# Design review: a minibinder for a Bacteroidota endo-arabinase

The target is an endo-arabinase from Bacteroidota, possibly just one domain of the enzyme.

Target sequence: MKKIFFLLLFSVSIGFAQSEEEAIIALLEKESATWRSGDIKAHADCWSIKPYSRILVSTQQGNSIDVPPAIMLNPPANMMGNGGTSKNSNYKMNINGANAWVSHDEESTTQEGITSYTYELRILEKIDGEWKLVGQSIHPRKIE

The site combines strand residues (V57, T59 and N63 through D66), helical residues (W35, I71, M72, M79) and loop residues (Q61, V67, P68, P75, P76). The binder is a helical protein of 73 residues that faces this surface mainly with helices 1 and 3.

Starting design: MSDLTPEERLARLQRAAFRFFGELIAGEGSDLDPDEIEDVLADAETYSDESNEPFVELLRIILPIARRERARR

Folding the sequences together gives this model.
């Protein structure tokens, strides 16, 4: 009985770790999907913009752009309503309490069928029981 | 342009800002026209408010980049 109870407690601990990872992936996929689908409120709900928030974008020409983070809260409707799809893959993450950093690949296709490929680094905090984006860095990648 | 409502001017600013930004991150930064960006920014600054401030800030960031891209040729 005691050994079985100990194994059940250990299983619960493993389940909690997977639940946090799954919640973070769901948030990131929601954020990518709502950007393309034009759901402004759902996209903004993925973010918690802080005074220390950064959105850093690298271009293929080697420029670095410090994007004003407030743009993520109020993207223009016509840009959000463009449609298209996104696919995130190759997740790697480190979760430490209420803080996480995550990297993944993204494949983003516009409604017109133009696909872009990026490496993404996402910085998250758990706020009021929910994971939110507080920063990110986006880097174009070439397709072989 | 004198007939645009404030809402129409904001939408025009947002479309222009995202077009310029999109061209830059798509690797087409050398096709940006800094004079066009400068004109959009100058107009936006005469009618700026809290709702368009992030887009004005974005244009201020990309303008010097567009100038450097042109100068590299």
């Amino acid at each position: 009985m005691k050994k079985i109870f100990f194994l059940l407690l250990f299983s619960v601990s493993i389940g909690f770790a997977q639940s946090e990872e799954e919640a973070i992936i769901a948030l990131l996929e929601k954020e990518s999907a709502t950007w393309r689908s034009g759901d402004i409120k759902a996209h903004a709900d993925c973010w918690s913009i802080k005074p220390y928030s950064r959105i850093l974008v690298s271009t293929q020409q080697g420029n670095s752009i410090d994007v004003p983070p407030a743009i993520m809260l109020n993207p223009p409707a016509n840009m959000m309503g463009n449609g298209g799809t996104s696919k995130n893959s190759n997740y790697k993450m480190n979760i430490n309490g209420a803080n996480a950093w995550v990297s993944h690949d993204e494949e983003s296709t516009t409604q017109e069928g133009i696909t872009s490929y990026t490496y993404e680094l996402r910085i998250l905090e758990k706020i009021d029981g929910e994971w939110k984006l507080v920063g990110q860095s986006i880097h174009p990648r070439k397709i072989e | 342009m004198s007939d645009l409502t404030p809402e129409e001017r904001l939408a025009r600013l947002q479309r222009a800002a995202f077009r310029f930004f999109g061209e830059l991150i798509a690797g087409e930064g050398s096709d940006l026209d800094p004079d066009e960006i400068e004109d959009v920014l100058a107009d936006a600054e005469t009618y700026s408010d809290e709702s368009n401030e992030p887009f004005v800030e974005l244009l201020r960031i990309i303008l010097p980049i567009a100038r450097r891209e042109r100068a590299r040729r």

All structures and binding outcomes here are computed predictions, not measurements. Substitutions are always in the binder, and each trial is made on, and compared with, the running best, initially the starting design.

## Trial 1: I65S

The I65S variant is predicted to bind the target far worse than the running best. The binder's I65, in helix 3, packs against target N63; with serine, the complex cannot be modelled reliably. A small polar side chain probably gives up too much packing surface.

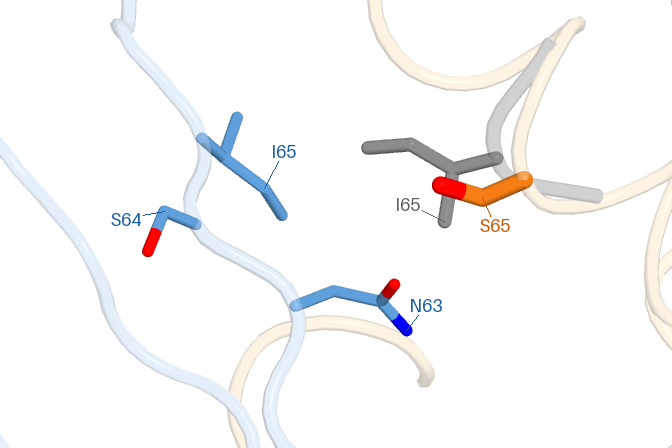
I65S, overlaid on the earlier design's pose near target N63, S64 and I65, with the old side chain gray, the new one orange and target residues blue. These views use one predicted model apiece and draw its polar contacts as dashes; the description keeps to bonds found in a majority of the models.

## Trial 2: E57L

For E57L, the predicted call is reduced binding. Glutamate in helix 3 rests against target P68, whereas leucine only grazes it. The binder also loses I61's contact with P68 and E69's hydrogen bond to target N63, suggesting that the helix sits less well overall.

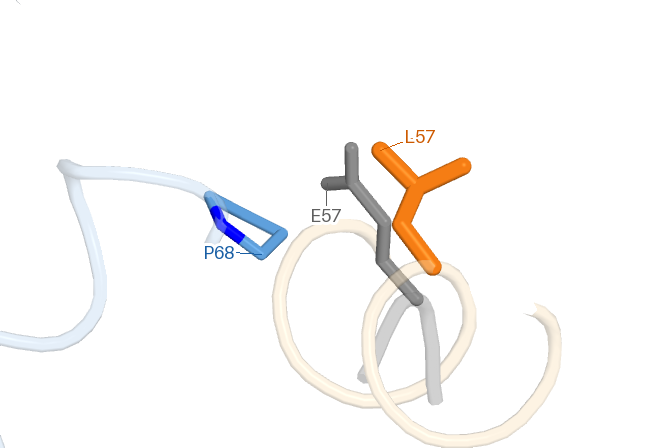
E57L beside target P68.

## Trial 3: F21A

F21A makes predicted binding weaker. From helix 1, the phenylalanine ring spans target V57, I65 and V67, while alanine keeps no consistent contact. A methyl group is presumably too short to cover this hydrophobic patch.

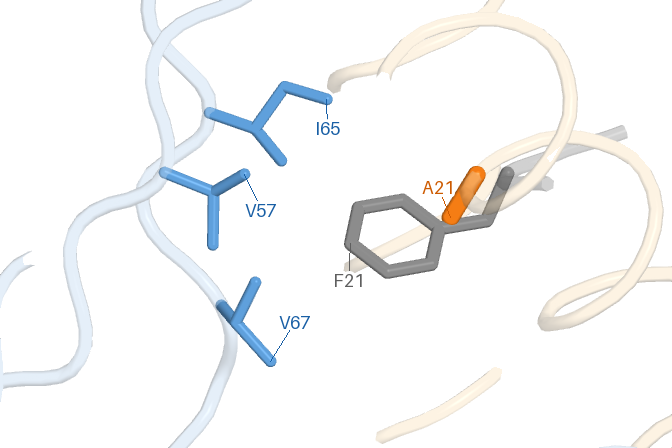
F21A with target V57, I65 and V67.

## Trial 4: L58Y

The binder bearing L58Y is expected to hold the target less well than the running best. Leucine in helix 3 fits against target P68 and I71, but tyrosine leaves the binder's placement uncertain. Its larger ring and hydroxyl may be hard to accommodate between these nonpolar residues.

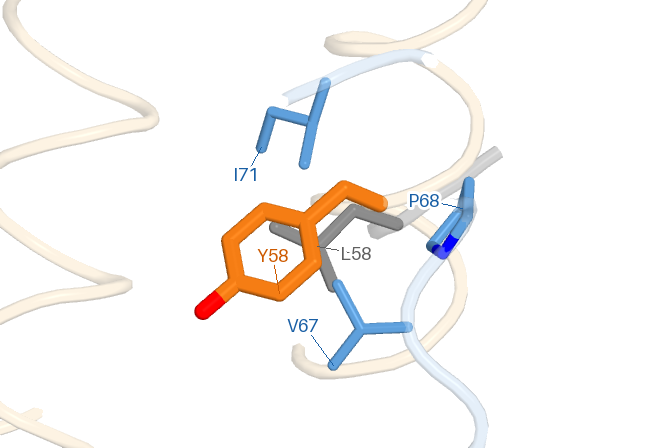
L58Y with target V67, P68 and I71.

## Trial 5: E57R

The E57R variant probably binds worse, according to the prediction. Glutamate's contact with target P68 gives way to a complex with no dependable arrangement. Arginine is longer and reverses the charge, but the contacts do not show which change matters.

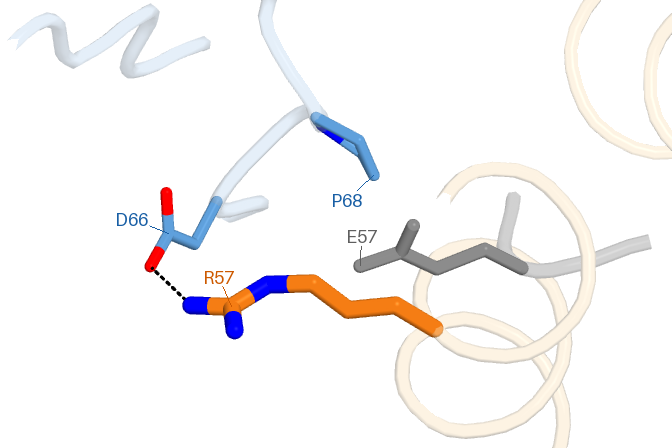
E57R near target D66 and P68.

## Trial 6: P54D

P54D is predicted to reduce binding. Proline in helix 3 packs against target A70, and aspartate meets P68 and I71 instead. Binder F18 gains target P75, while binder I61 loses P68. Putting a carboxylate against nonpolar side chains may cost more than the new contacts return.

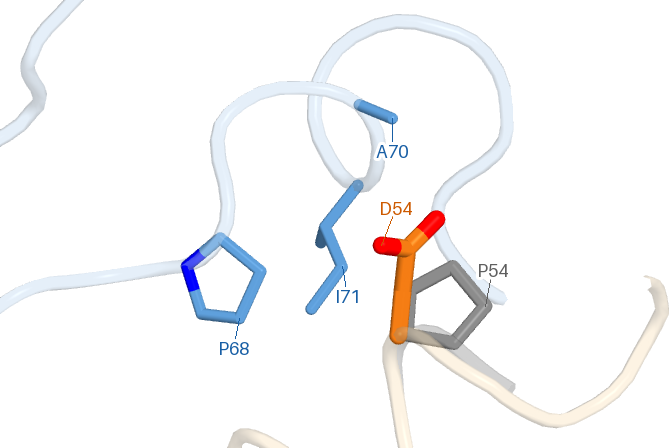
P54D with target P68, A70 and I71.

## Trial 7: I61T and E69D

Together, I61T and E69D leave predicted binding about the same. Both lie in helix 3. Isoleucine touches target P68, while threonine touches target I65. Shortening E69 removes its packing on target Q61 and its hydrogen bond to N63. Either these contacts matter little or the effects cancel, and neither substitution is kept.

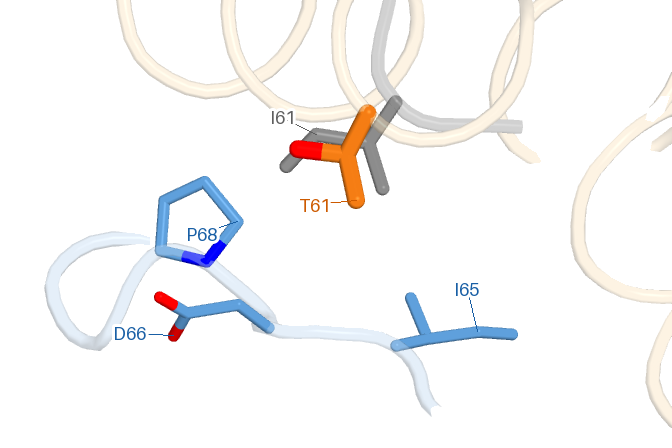
I61T, from the pair with E69D, near target I65, D66 and P68.

## Trial 8: E57F

With E57F, the binder is expected to hold the target far less well than the running best. Glutamate lies against target P68; phenylalanine yields no trustworthy model of the complex. Aliphatic, basic and aromatic replacements all fare worse, so glutamate's shape or charge seems to matter, although no charged partner is evident.

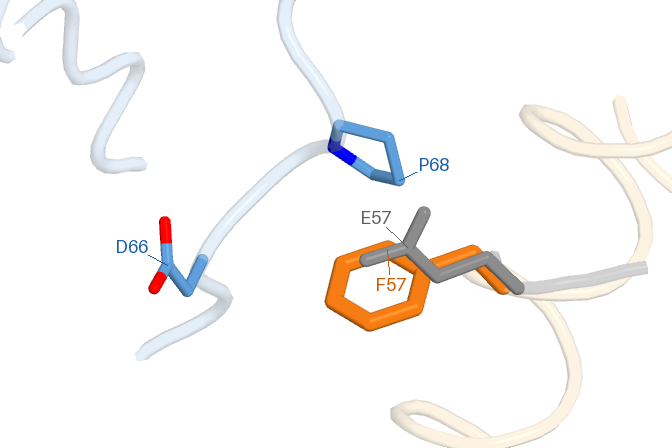
E57F, overlaid on the earlier design's pose near target D66 and P68.

## Trial 9: L58A

The L58A variant is predicted to bind far worse. Alanine removes most of the side chain that meets target P68 and I71, and the binder has no well-defined placement. Taken with the tyrosine result, this suggests a space suited to a medium-sized hydrophobic residue.

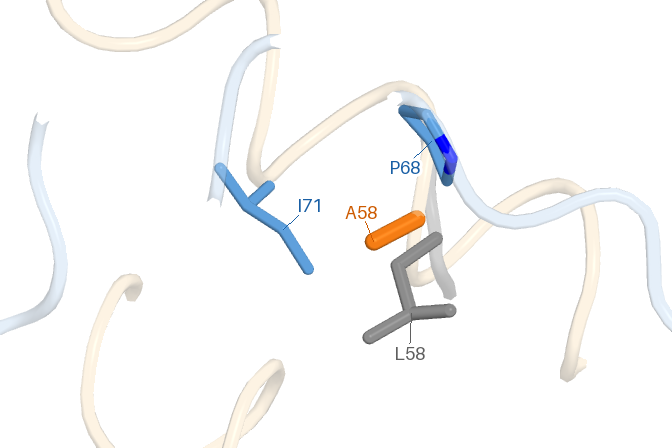
L58A with target P68 and I71.

## Trial 10: F18W and F55Y

For F18W with F55Y, the predicted call is enhanced binding. In helix 1, F18 packs against target I71, P76 and M79; tryptophan keeps these and adds W35 and P75. In helix 3, residue 55 meets target I71 with either ring. The broader indole is a plausible explanation, but neither substitution is tested alone. Both enter the running best.

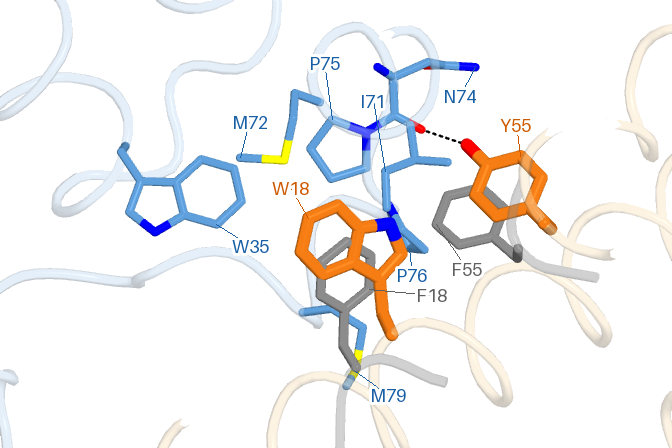
F18W and F55Y with target W35, I71, M72, P75, P76 and M79.

## Trial 11: I25L

I25L makes predicted binding stronger and is carried forward. Isoleucine packs against target V57, yet leucine only brushes it, so direct contact does not explain the gain. Leucine generally favors helices more than isoleucine does, which might help here.

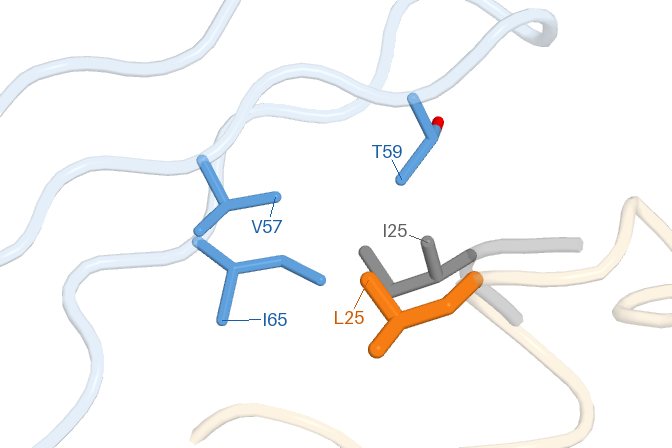
I25L near target V57, T59 and I65.

## Trial 12: E38A

The binder bearing E38A is expected to bind about as well as the running best. This residue is in helix 2, and neither side chain makes lasting contact with the target, which likely explains the indifference. E38 stays.

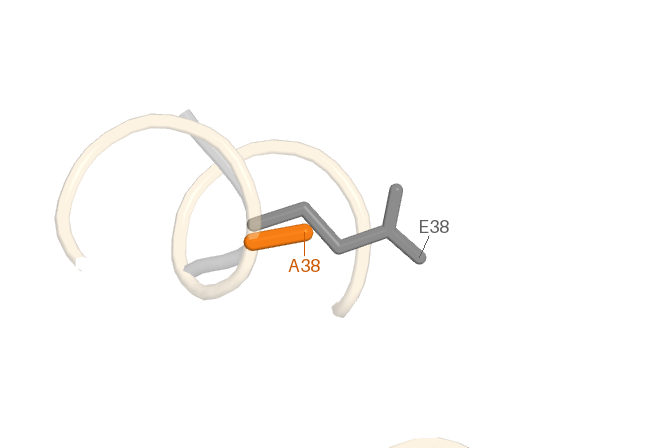
E38A, with no target residue close enough to draw.

## Trial 13: L25E

The L25E variant is modelled as binding worse. Glutamate packs against target V57, which leucine only skims, and binder F21 regains contact with V57 too. However, binder W18 loses the contact it has with target M72 in the running best. A charge beside valine may be unfavorable despite the closer packing, and L25 stays.

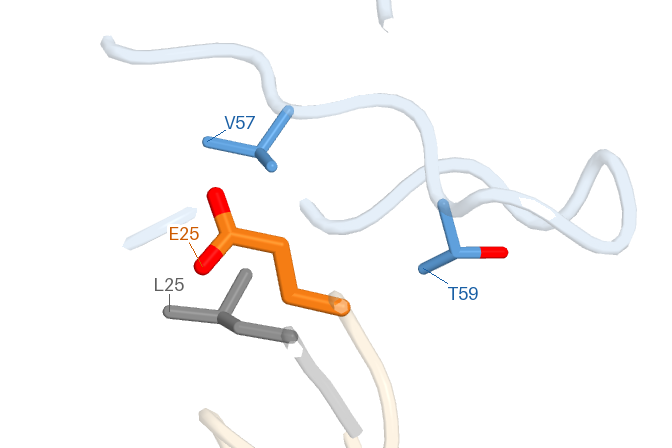
L25E near target V57 and T59.

## Trial 14: E69D

E69D alone has essentially no predicted effect on binding. The shorter aspartate loses glutamate's hydrogen bond to target N63, but binder R68 forms one instead. That exchange may compensate for the loss. The running best keeps E69.

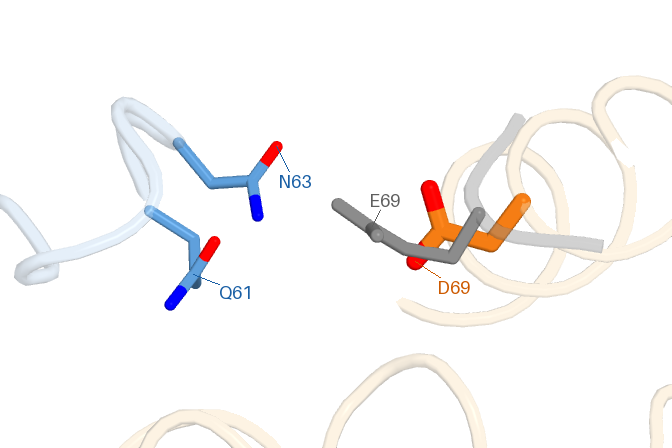
E69D near target Q61 and N63.

## Trial 15: I61Q

I61Q makes predicted binding stronger and joins the running best. Isoleucine by now packs against target I65 and D66. Glutamine keeps the D66 contact and hydrogen-bonds to that residue's backbone. Binder P54 also gains target P68, while E69 loses its bond to N63. The amide plausibly satisfies a backbone group on the strand, which isoleucine's side chain cannot do.

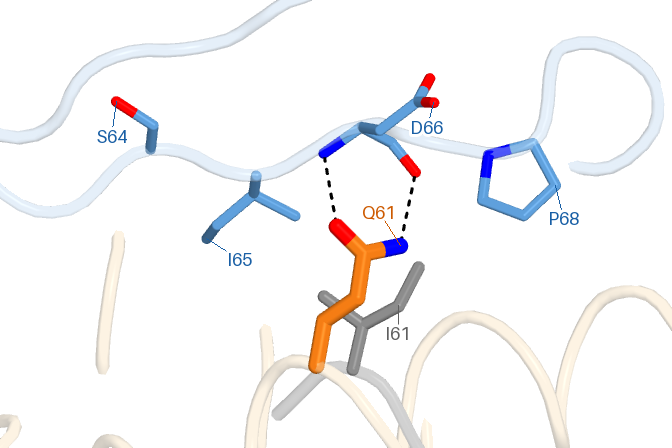
I61Q with target S64, I65, D66 and P68.

## Trial 16: R15D

With R15D, the binder is expected to bind about as well as the running best. Arginine in helix 1 has no persistent target contact at this stage, and aspartate just grazes target N78. Binder P54 loses its contact with target I71. Residue 15 seems too peripheral for its charge to matter much, and R15 stays.

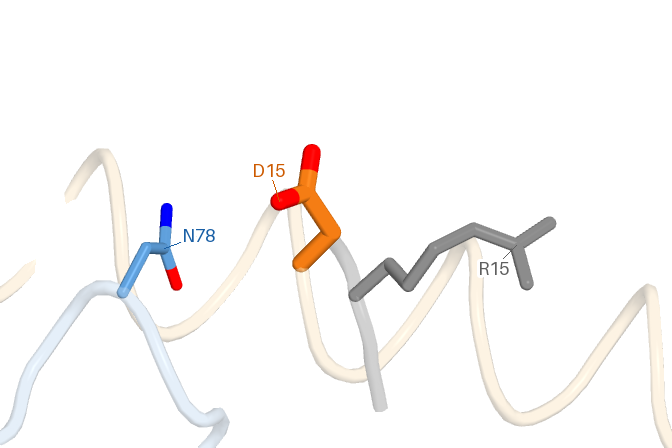
R15D beside target N78.

## Trial 17: R68Q

The R68Q variant is predicted to bind about equally well. Arginine in helix 3 hydrogen-bonds to target N63, whereas glutamine makes no stable contact. That bond therefore appears dispensable, perhaps because water can take its place. The substitution is not kept.

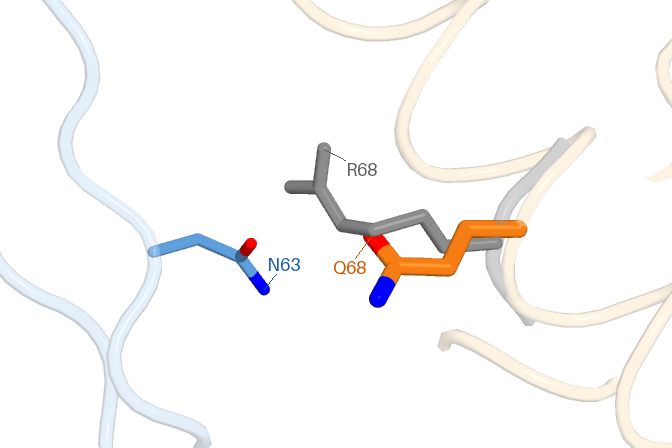
R68Q near target N63.

## The resulting design

The best design overall comes from trial 15 and carries F18W, I25L, F55Y and I61Q. It is predicted to bind far better than the starting design, with a confidently modelled interface.

Final design: MSDLTPEERLARLQRAAWRFFGELLAGEGSDLDPDEIEDVLADAETYSDESNEPYVELLRQILPIARRERARR

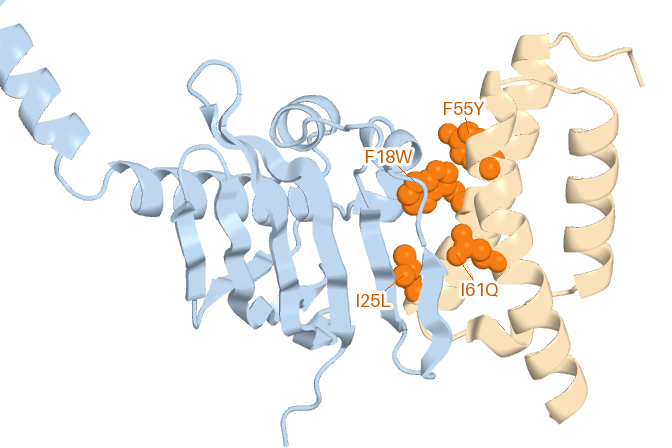
The whole final complex, with the target pale blue, the binder pale orange and side chains that differ from the start as orange spheres.

## What the target wants from a binder

The predictions favor large aromatic side chains on binder helix 1. W18 covers target W35, I71, M72, P75, P76 and M79, though its benefit is seen only together with Y55, which also meets I71. F21 covers target I65 and V67 and should not shrink to alanine. At binder position 25, near target V57, leucine is preferred to isoleucine or glutamate.

On helix 3, the predictions favor keeping P54 and E57 against target P68, L58 against target I71, and the binder's I65 against target N63. The changes to avoid are aspartate at 54; leucine, arginine or phenylalanine at 57; alanine or tyrosine at 58; and serine at 65.

Among polar contacts, the predictions favor glutamine at binder position 61, reaching the backbone of target D66. Binder G27 makes a backbone hydrogen bond to target Q61, and binder L24 packs against target I65, but neither position is tested. Hydrogen bonds to target N63 appear optional, and binder positions 15, 38, 68 and 69 tolerate the substitutions tried with little change in predicted binding.